Antibody Fv variants against a YafQ family toxin

The binder, an antibody Fv, covers a surface made up of a helix near the target's N-terminus, parts of two other helices, and neighbouring strands and loops. The target is a YafQ family toxin from a type II toxin-antitoxin system.

Target sequence: MTYTVHTTSKFERDIKRCKKRHLDINLLLETVEILKNTGSLPSQYHPHKLSGKYAGLWECHIQGDWLLIWSQDDTELILLFTDIGTHSDLF

Starting binder: VH: QVQLVQSGAEVKKPGASVKVSCKGSGYTLTYNDLHWVRQAPGQRLEWIGEIDDGRLEAKYNQKFKGRVTLTVDISASTAYMELSSLRSEDTAVYYCARDDEKYPMDIWGQGTLVTVSS VL: DVVMTQSPLSLPVTPGEPASISCRSSQSLVGLFSGSALNWYLQKPGQSPQLLIYGASNRFSGVPDRFSGSGSGTDFTLKISRVEAEDVGVYYCMQSYEDPPTFGQGTKVEIK

Folding the sequences together gives this model.
């Protein structure tokens, strides 16, 4: 199955900032491609649901301390990427 | 339904400060940025800054650095823009606007006219 | 900052006729995962701006299908297939690709 990928404008702008701070864009692209095609990630990405202010969203580790946050609708097959950053950026 | 309601018009003298409020309802604090944009008479829309309402982190247009402060009172669902050291060039309508997930600036407040005159 | 340039700046139209507005950016607006981060707003007289088109070509909810957006990269167009009296106002393109977000000069559409 293939998910439709959406991003927020903030997410797209934050990618540019994170790239300047050594985020490997290719690893991000790989992570999103896996999610797009399967709706899940291998365990090395440590995917999990968040609680608190991000309750109901998913998080994974792209690279080192870089985190990716998204919402996932398995009925409509929609992924919405909302946040990217280090733990200190996001929490 | 998300609505943004702004405080009323202000008349200020040069050198003063103004604080404009923007109250939201139906508002989820975790995914959205709140932008502030102004429009001087006969001029294009100009972005002032944004605050992430989940992280309470503000980002500013360099043009206004040092004169603008963006804050949010989460319990009151109200954001504030304070602009100090007012000049006549700051006469404009000031808008708050938010991103709604994938829709940039889809909800705007009604605008607040700030007039700076001696 | 990304410079957004609109043309024409004034567009008098006859009701029922088509209208076309051009927007050009000083750099490519193509996002990594989505199309171009170019959005169109209408500011009707006395009102705040309202979103018409996002991502260059997607109509926002409730926007009539006579409005269409096209383009990619640096050159974008908003078309109104048949202008109605309620379409008067100032149209702005806005890039949401890079900080700070920036707007075009505006195109004033009015009935002649």
């Amino acid at each position: 199955m293939t998910y439709t990928v959406h991003t927020t404008s903030k997410f797209e702008r934050d990618i540019k900032r994170c790239k300047k701070r050594h985020l490997d864009i290719n690893l991000l692209l790989e992570t999103v491609e896996i999610l797009k095609n399967t709706g899940s990630l291998p365990s090395q990405y440590h995917p999990h649901k968040l609680s608190g202010k991000y309750a109901g969203l998913w998080e994974c580790h792209i690279q080192g301390d870089w985190l990716l946050i998204w919402s996932q609708d398995d009925t409509e097959l929609i992924l919405l990427f909302t946040d990217i950053g280090t733990h200190s950026d996001l929490f | 339904q998300v609505q943004l309601v702004q405080s009323g018009a202000e008349v200020k003298k040069p050198g003063a400060s103004v604080k404009v409020s923007c109250k939201g309802s139906g508002y989820t604090l975790t995914y959205n940025d709140l932008h502030w944009v102004r429009q001087a008479p006969g001029q294009r829309l100009e972005w002032i800054g944004e605050i992430d309402d989940g992280r309470l982190e503000a980002k500013y247009n360099q043009k206004f650095k040092g004169r603008v402060t963006l804050t949010v009172d989460i319990s009151a669902s109200t954001a504030y823009m304070e602009l100090s050291s007012l000049r006549s060039e700051d006469t404009a309508v000031y808008y708050c606007a938010r991103d709604d997930e994938k829709y940039p600036m889809d909800i705007w407040g009604q605008g607040t006219l700030v007039t700076v005159s001696s | 900052d990304v410079v957004m340039t609109q043309s024409p700046l004034s567009l008098p139209v006859t009701p029922g006729e088509p209208a076309s507005i051009s927007c050009r950016s000083s750099q490519s607006l193509v996002g990594l995962f989505s199309g171009s981060a170019l959005n169109w707003y209408l500011q009707k007289p006395g009102q705040s701006p309202q979103l018409l088109i996002y991502g260059a070509s997607n109509r926002f909810s409730g926007v009539p299908d006579r409005f269409s957006g096209s383009g990619s990269g640096t050159d974008f167009t908003l078309k109104i297939s048949r202008v109605e009296a309620e379409d008067v106002g100032v149209y702005y393109c806005m890039q949401s690709y890079e900080d700070p977000p920036t707007f075009g000069q505006g195109t004033k559409v009015e009935i002649k």

All structures and effects on binding described here are computed estimates, presumably reasonable but never measured. Residues are numbered sequentially along each chain, not by an antibody scheme. Each design is made from the running best, which changes only where stated.

1. Tryptophan in place of heavy-chain Arg55 (CDR-H2) comes with serine in place of heavy-chain Pro104 (CDR-H3). The arginine forms a salt bridge with target Asp83, rests on Leu90 and lies near Lys10, while the proline grazes target Ser9. This variant should bind less tightly than the running best, here the starting binder. No reliable pose emerges, so neither mutation can be singled out.

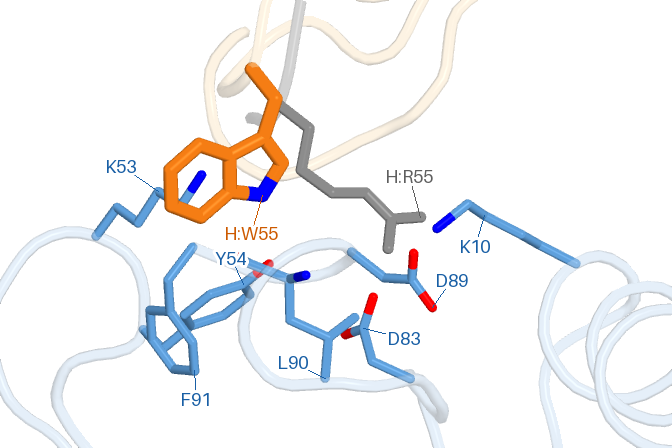
Tryptophan in place of heavy-chain Arg55, laid onto the earlier pose, with the old side chain gray, the new one orange, and target residues including Lys10, Asp83 and Leu90 blue. These views use one predicted model apiece and draw its polar contacts as dashes; only those that persist from model to model count as bonds in the text.

2. Leucine goes in place of light-chain Asp99 (CDR-L3), which forms a salt bridge with target Arg13. Predicted affinity increases greatly, and this becomes the running best. Leucine lies against Arg13, and hydrogen bonds appear between heavy-chain Lys102 and target His6 and between light-chain Ser34 and target Glu12. Covering the arginine's hydrocarbon stem may be worth more here than pairing with its charge.

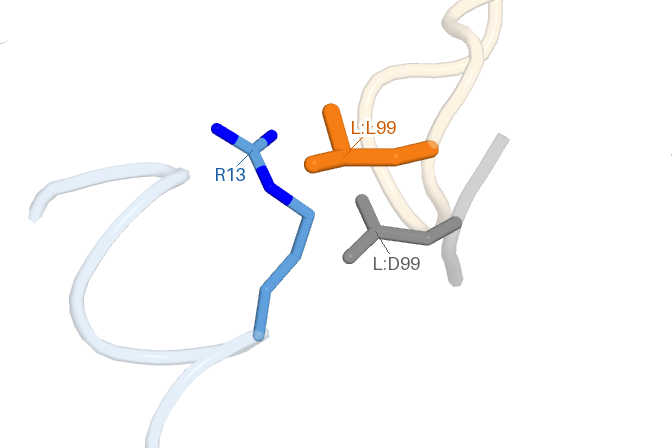
Leucine in place of light-chain Asp99, beside target Arg13.

3. Glutamine goes in place of light-chain Phe33 (CDR-L1), which nestles among target Thr7, Phe11, Glu12, Ile15, Leu28, Leu29 and Val32. The takeaway is that predicted binding deteriorates sharply. The complex cannot be modelled with confidence, but a polar amide is probably a poor match for this largely hydrophobic pocket between helices.

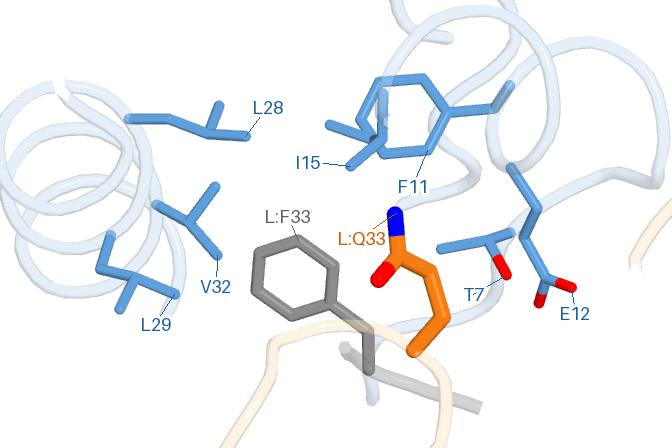
Glutamine in place of light-chain Phe33, with target Phe11, Ile15, Leu28, Leu29 and Val32.

4. CDR-L1 takes proline in place of light-chain Gly31 and alanine in place of light-chain Leu32. The glycine brushes target Glu12; the leucine makes a backbone hydrogen bond to it and touches target Ile15 and Leu29. With these mutations, engagement is expected to be severely impaired. The pose is uncertain. Proline may distort the loop, alanine may cover too little surface, or both.

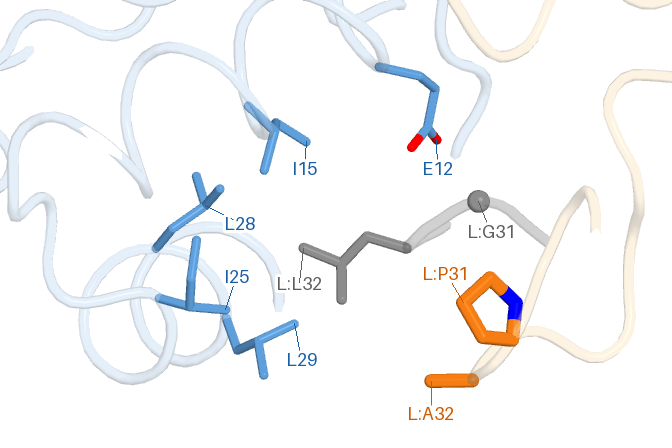
Proline and alanine in place of light-chain Gly31 and Leu32, laid onto the earlier pose near target Glu12, Ile15 and Leu29.

5. Isoleucine goes in place of heavy-chain Arg55, which now pairs with target Asp14 and Asp83 and touches Leu90. This leaves the modelled hold on the target far looser than that of the running best. Isoleucine contacts target Lys53 instead, and the loss of charge pairing is the likely cost.

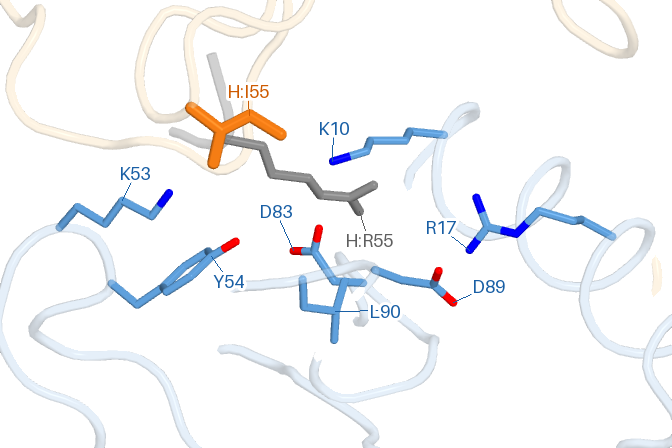
Isoleucine in place of heavy-chain Arg55, with target Lys53, Asp83 and Leu90.

6. Tryptophan goes in place of light-chain Tyr97 (CDR-L3), which lies against target Lys16 and makes a backbone hydrogen bond to it. The variant is predicted to bind much less tightly than the running best. No dependable structure shows why, though the larger ring system may not fit.

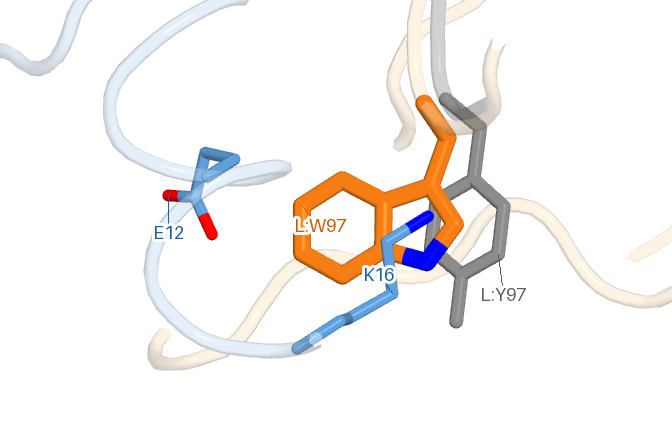
Tryptophan in place of light-chain Tyr97, laid onto the earlier pose beside target Glu12 and Lys16.

7. Leucine in place of heavy-chain Gly54 (CDR-H2) comes with tyrosine in place of light-chain Pro101 (CDR-L3). The glycine makes a backbone hydrogen bond to target Lys53, and the proline has no lasting contact. Computed affinity increases, and both mutations enter the running best. Leucine keeps the bond and leans on target Lys53 and Tyr54, while tyrosine packs against target Arg13 and hydrogen-bonds to it. Either or both may help by filling unused space.

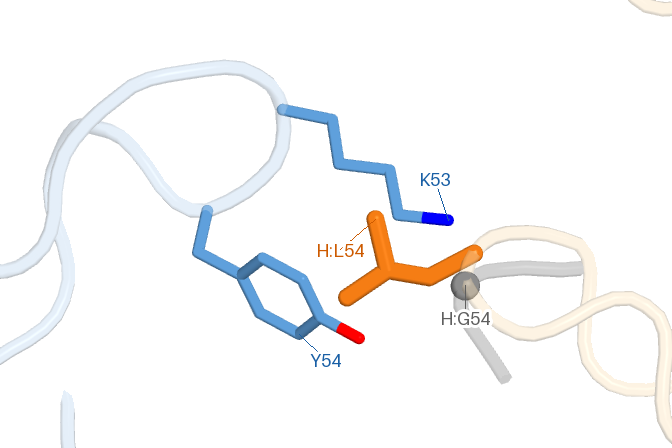
Leucine in place of heavy-chain Gly54, with target Lys53 and Tyr54.

8. Asparagine in place of heavy-chain Arg55 comes with tryptophan in place of heavy-chain Glu101 (CDR-H3). The arginine engages target Asp83 and Leu90, and the glutamate rests on target Leu80. The upshot is that predicted binding deteriorates. Tryptophan spreads over target His6, Ile78 and Leu80, but asparagine only skims target Asp89 and Leu90. The lost salt bridge may outweigh the added packing, although the effects are not separated.

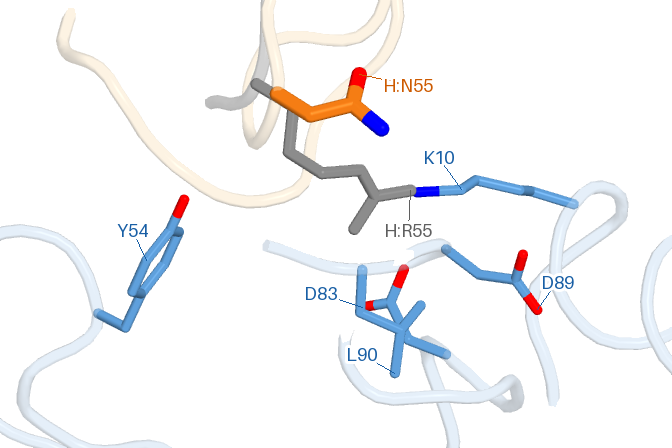
Asparagine in place of heavy-chain Arg55, with target Asp83, Asp89 and Leu90.

9. Isoleucine goes in place of heavy-chain Tyr103 (CDR-H3), which makes no consistent contact with the target. If the binder takes on this mutation, its engagement is expected to be preserved. Isoleucine also stays clear of the target, which probably explains the tolerance. Heavy-chain Lys102 loses its hydrogen bond to target His6, and light-chain Tyr101 its packing against target Arg13, at no evident cost.

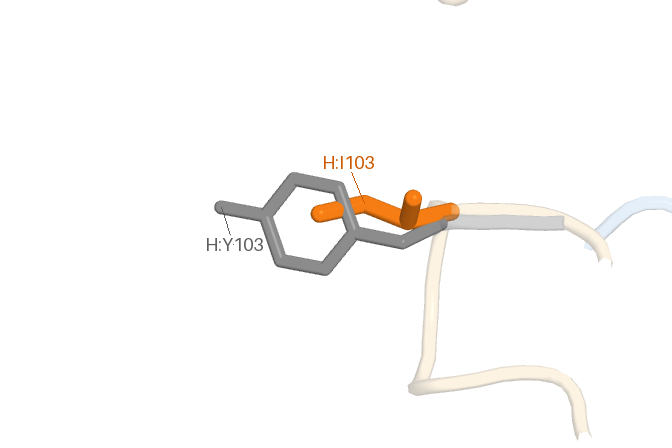
Isoleucine in place of heavy-chain Tyr103, with no target residue near enough to draw.

10. Phenylalanine goes in place of light-chain Leu99, which lies along target Arg13. The mutation leaves the predicted hold looser. Phenylalanine still touches Arg13, and salt bridges even appear from heavy-chain Asp33 and Arg55 to target Arg13 and Asp14, respectively. The contacts do not readily explain the decline; perhaps the rigid ring fits less well.

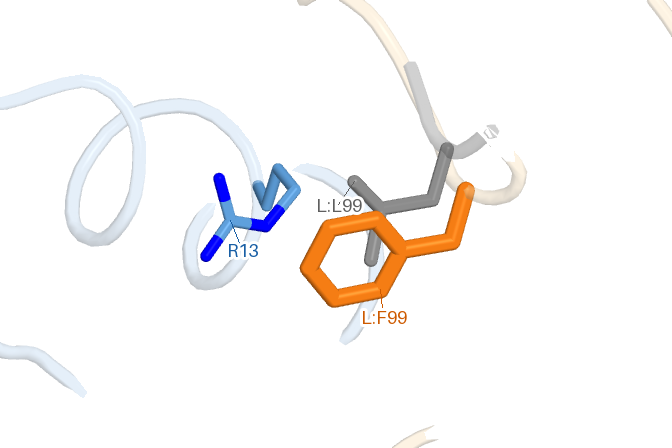
Phenylalanine in place of light-chain Leu99, beside target Arg13.

11. Isoleucine in place of heavy-chain Asp33 (CDR-H1) comes with valine in place of light-chain Leu32. The aspartate only just reaches target Lys10 and Arg13, while the leucine touches target Ile15, Ile25 and Leu29. This variant is expected to bind more tightly and becomes the running best. Isoleucine settles against target Lys10, which loses its salt bridge to heavy-chain Asp52. Valine retains only the contact with target Ile15 and the backbone bond to Glu12. Nonpolar contact with the lysine's stem may help, but neither mutation is tested alone.

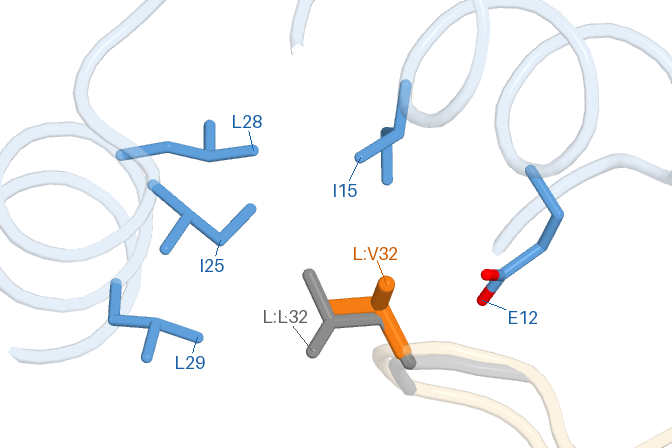
Valine in place of light-chain Leu32, with target Glu12, Ile15, Ile25 and Leu29.

12. Glutamine goes in place of heavy-chain Glu101, which contacts target Leu80. Relative to the running best, computed affinity decreases. Glutamine shifts to target Thr8, and heavy-chain Lys102 loses both its hydrogen bond and its packing with target His6. The negative charge may help position CDR-H3 against these strands.

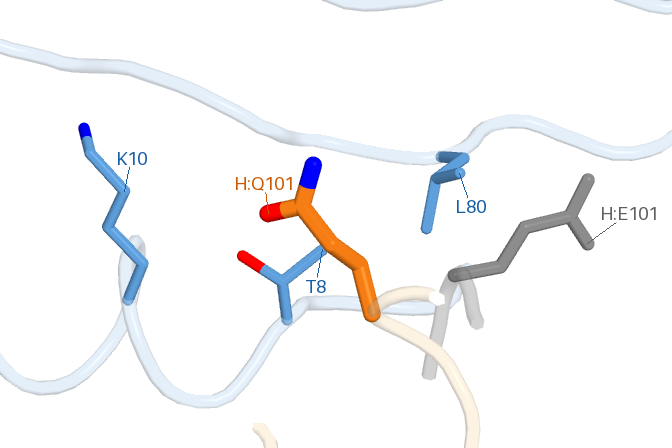
Glutamine in place of heavy-chain Glu101, with target Thr8, Lys10 and Leu80.

13. Phenylalanine goes in place of light-chain Val32, which touches target Ile15 and makes a backbone hydrogen bond to Glu12. In short, predicted binding holds steady. The ring keeps both contacts and also reaches target Ile25, suggesting that hydrophobic bulk beyond valine adds little.

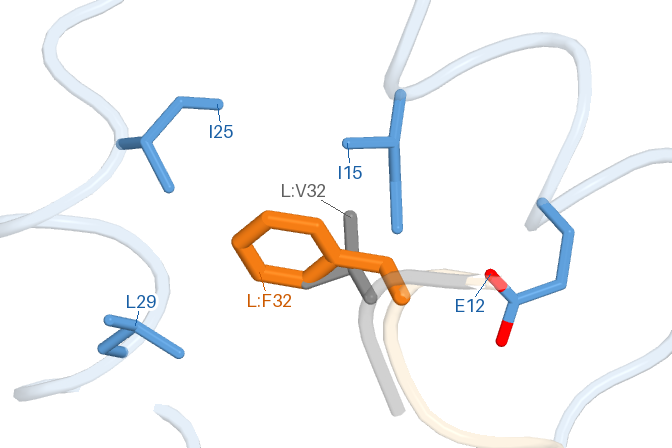
Phenylalanine in place of light-chain Val32, with target Glu12, Ile15 and Ile25.

14. Leucine in place of heavy-chain Tyr31 (CDR-H1) comes with glutamate in place of light-chain Leu99. The old residues rest on target Leu57 and Arg13, respectively. With this pair, engagement is predicted to be greatly impaired. The new leucine finds no stable contact. Glutamate lies against target Arg13 and forms a salt bridge, but light-chain Tyr101 loses its hydrogen bond to that arginine. Uncovering target Leu57, returning an acid to light-chain position 99, or both could be responsible.

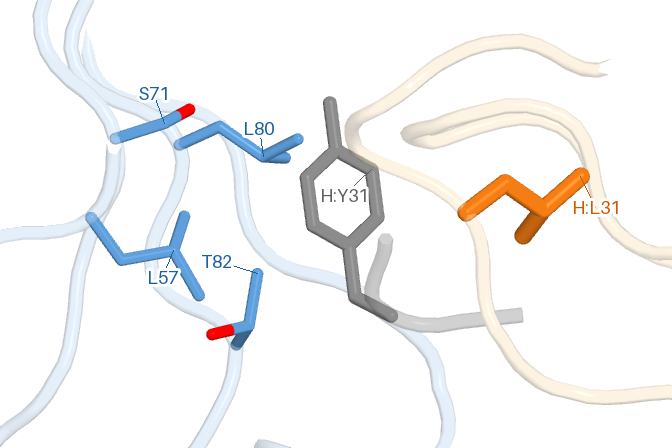
Leucine in place of heavy-chain Tyr31, with target Leu57, Ser71, Leu80 and Thr82.

15. CDR-H3 takes tyrosine in place of heavy-chain Lys102 and isoleucine in place of heavy-chain Tyr103. The lysine touches and hydrogen-bonds to target His6, while its neighbour has no regular contact. The pair leaves the modelled hold about as it was. The new tyrosine covers target His6 and Leu80, perhaps offsetting the lost bond, and the isoleucine stays off the target.

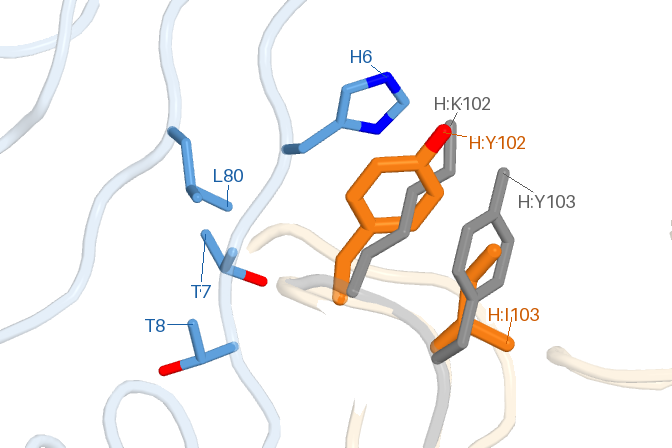
Tyrosine and isoleucine in place of heavy-chain Lys102 and Tyr103, with target His6 and Leu80.

16. Glutamate goes in place of heavy-chain Arg55, which pairs with target Asp83 and hydrogen-bonds to the backbone of Leu90. The variant is expected to bind far less tightly than the running best. Both interactions vanish, and the acid sits close to Asp83, probably turning attraction into repulsion.

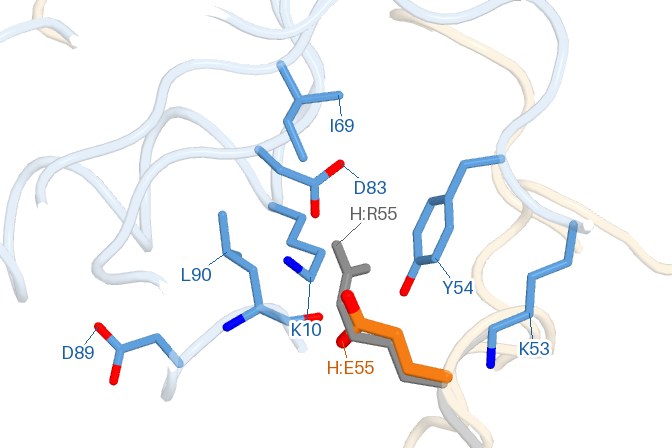
Glutamate in place of heavy-chain Arg55, with target Lys10, Asp83 and Leu90.

17. Tyrosine goes in place of light-chain Phe33, which occupies the pocket around target Phe11, Ile15 and Leu28. Predicted affinity is maintained. Tyrosine keeps the pocket contacts except Leu28, so the aromatic ring appears to do the work and the hydroxyl seems tolerated.

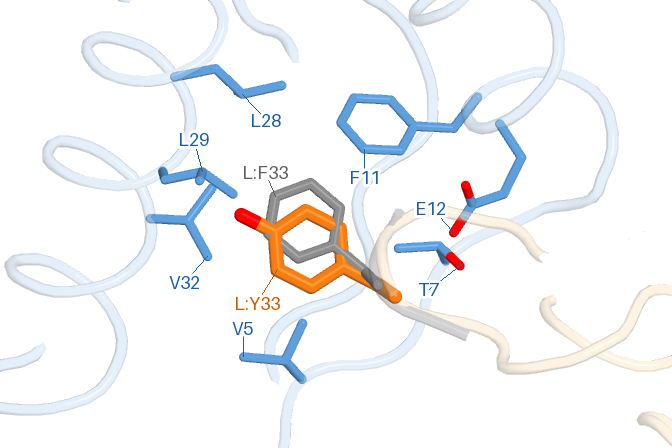
Tyrosine in place of light-chain Phe33, with target Thr7, Phe11, Leu28, Leu29 and Val32.

18. Aspartate in place of heavy-chain Arg55 comes with threonine in place of light-chain Ser96 (CDR-L3). The arginine engages target Asp83 and Leu90, and the serine grazes target Ser9 and Arg13. The takeaway is that computed binding deteriorates. Aspartate makes no persistent contact, while threonine grazes the same residues as serine. Losing the arginine is the likelier cause, though this design does not isolate it.

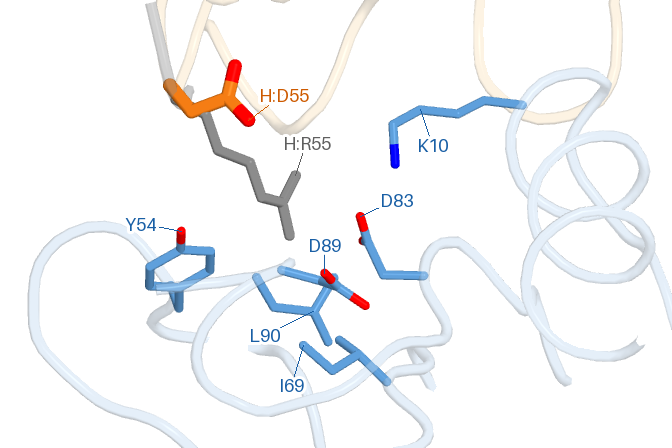
Aspartate in place of heavy-chain Arg55, with target Lys10, Asp83 and Leu90.

The best overall is design 11, which has a confidently modelled interface and is predicted to bind far better than the start. It carries heavy-chain Ile33 and Leu54 and light-chain Val32, Leu99 and Tyr101.

Final binder: VH: QVQLVQSGAEVKKPGASVKVSCKGSGYTLTYNILHWVRQAPGQRLEWIGEIDDLRLEAKYNQKFKGRVTLTVDISASTAYMELSSLRSEDTAVYYCARDDEKYPMDIWGQGTLVTVSS VL: DVVMTQSPLSLPVTPGEPASISCRSSQSLVGVFSGSALNWYLQKPGQSPQLLIYGASNRFSGVPDRFSGSGSGTDFTLKISRVEAEDVGVYYCMQSYELPYTFGQGTKVEIK

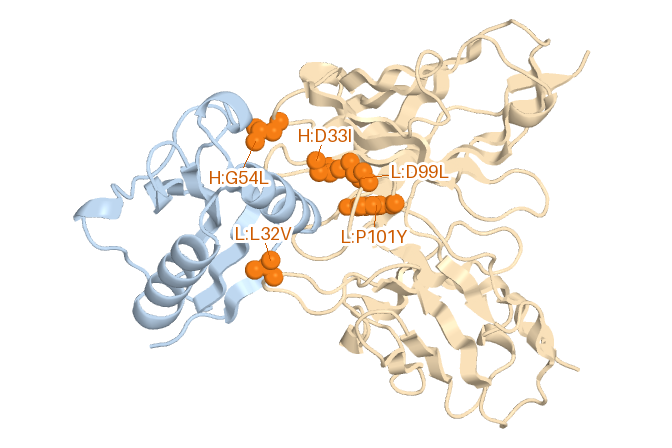
The whole final complex, with the target pale blue, the binder pale orange and the side chains that differ from the start as orange spheres.

The predictions favor an aromatic ring, phenylalanine or tyrosine, at light-chain position 33 in the target's hydrophobic pocket, arginine at heavy-chain position 55 facing target Asp83, and light-chain Tyr97 against target Lys16. Beside target Arg13, which already pairs with heavy-chain Glu50, they prefer leucine at light-chain position 99. They also favor heavy-chain Leu54 with light-chain Tyr101, and heavy-chain Ile33 with light-chain Val32. Each is supported only as a pair, and each pair adds packing against the target's long basic side chains. Heavy-chain Glu101 is best kept, whereas heavy-chain positions 102 and 103 tolerate the changes tried and light-chain position 32 accepts a larger hydrophobic residue.

The predictions disfavor replacing heavy-chain Arg55, putting a polar amide in the pocket, enlarging light-chain Tyr97 to tryptophan, placing an acid or phenylalanine at light-chain position 99, and combining proline and alanine at light-chain positions 31 and 32.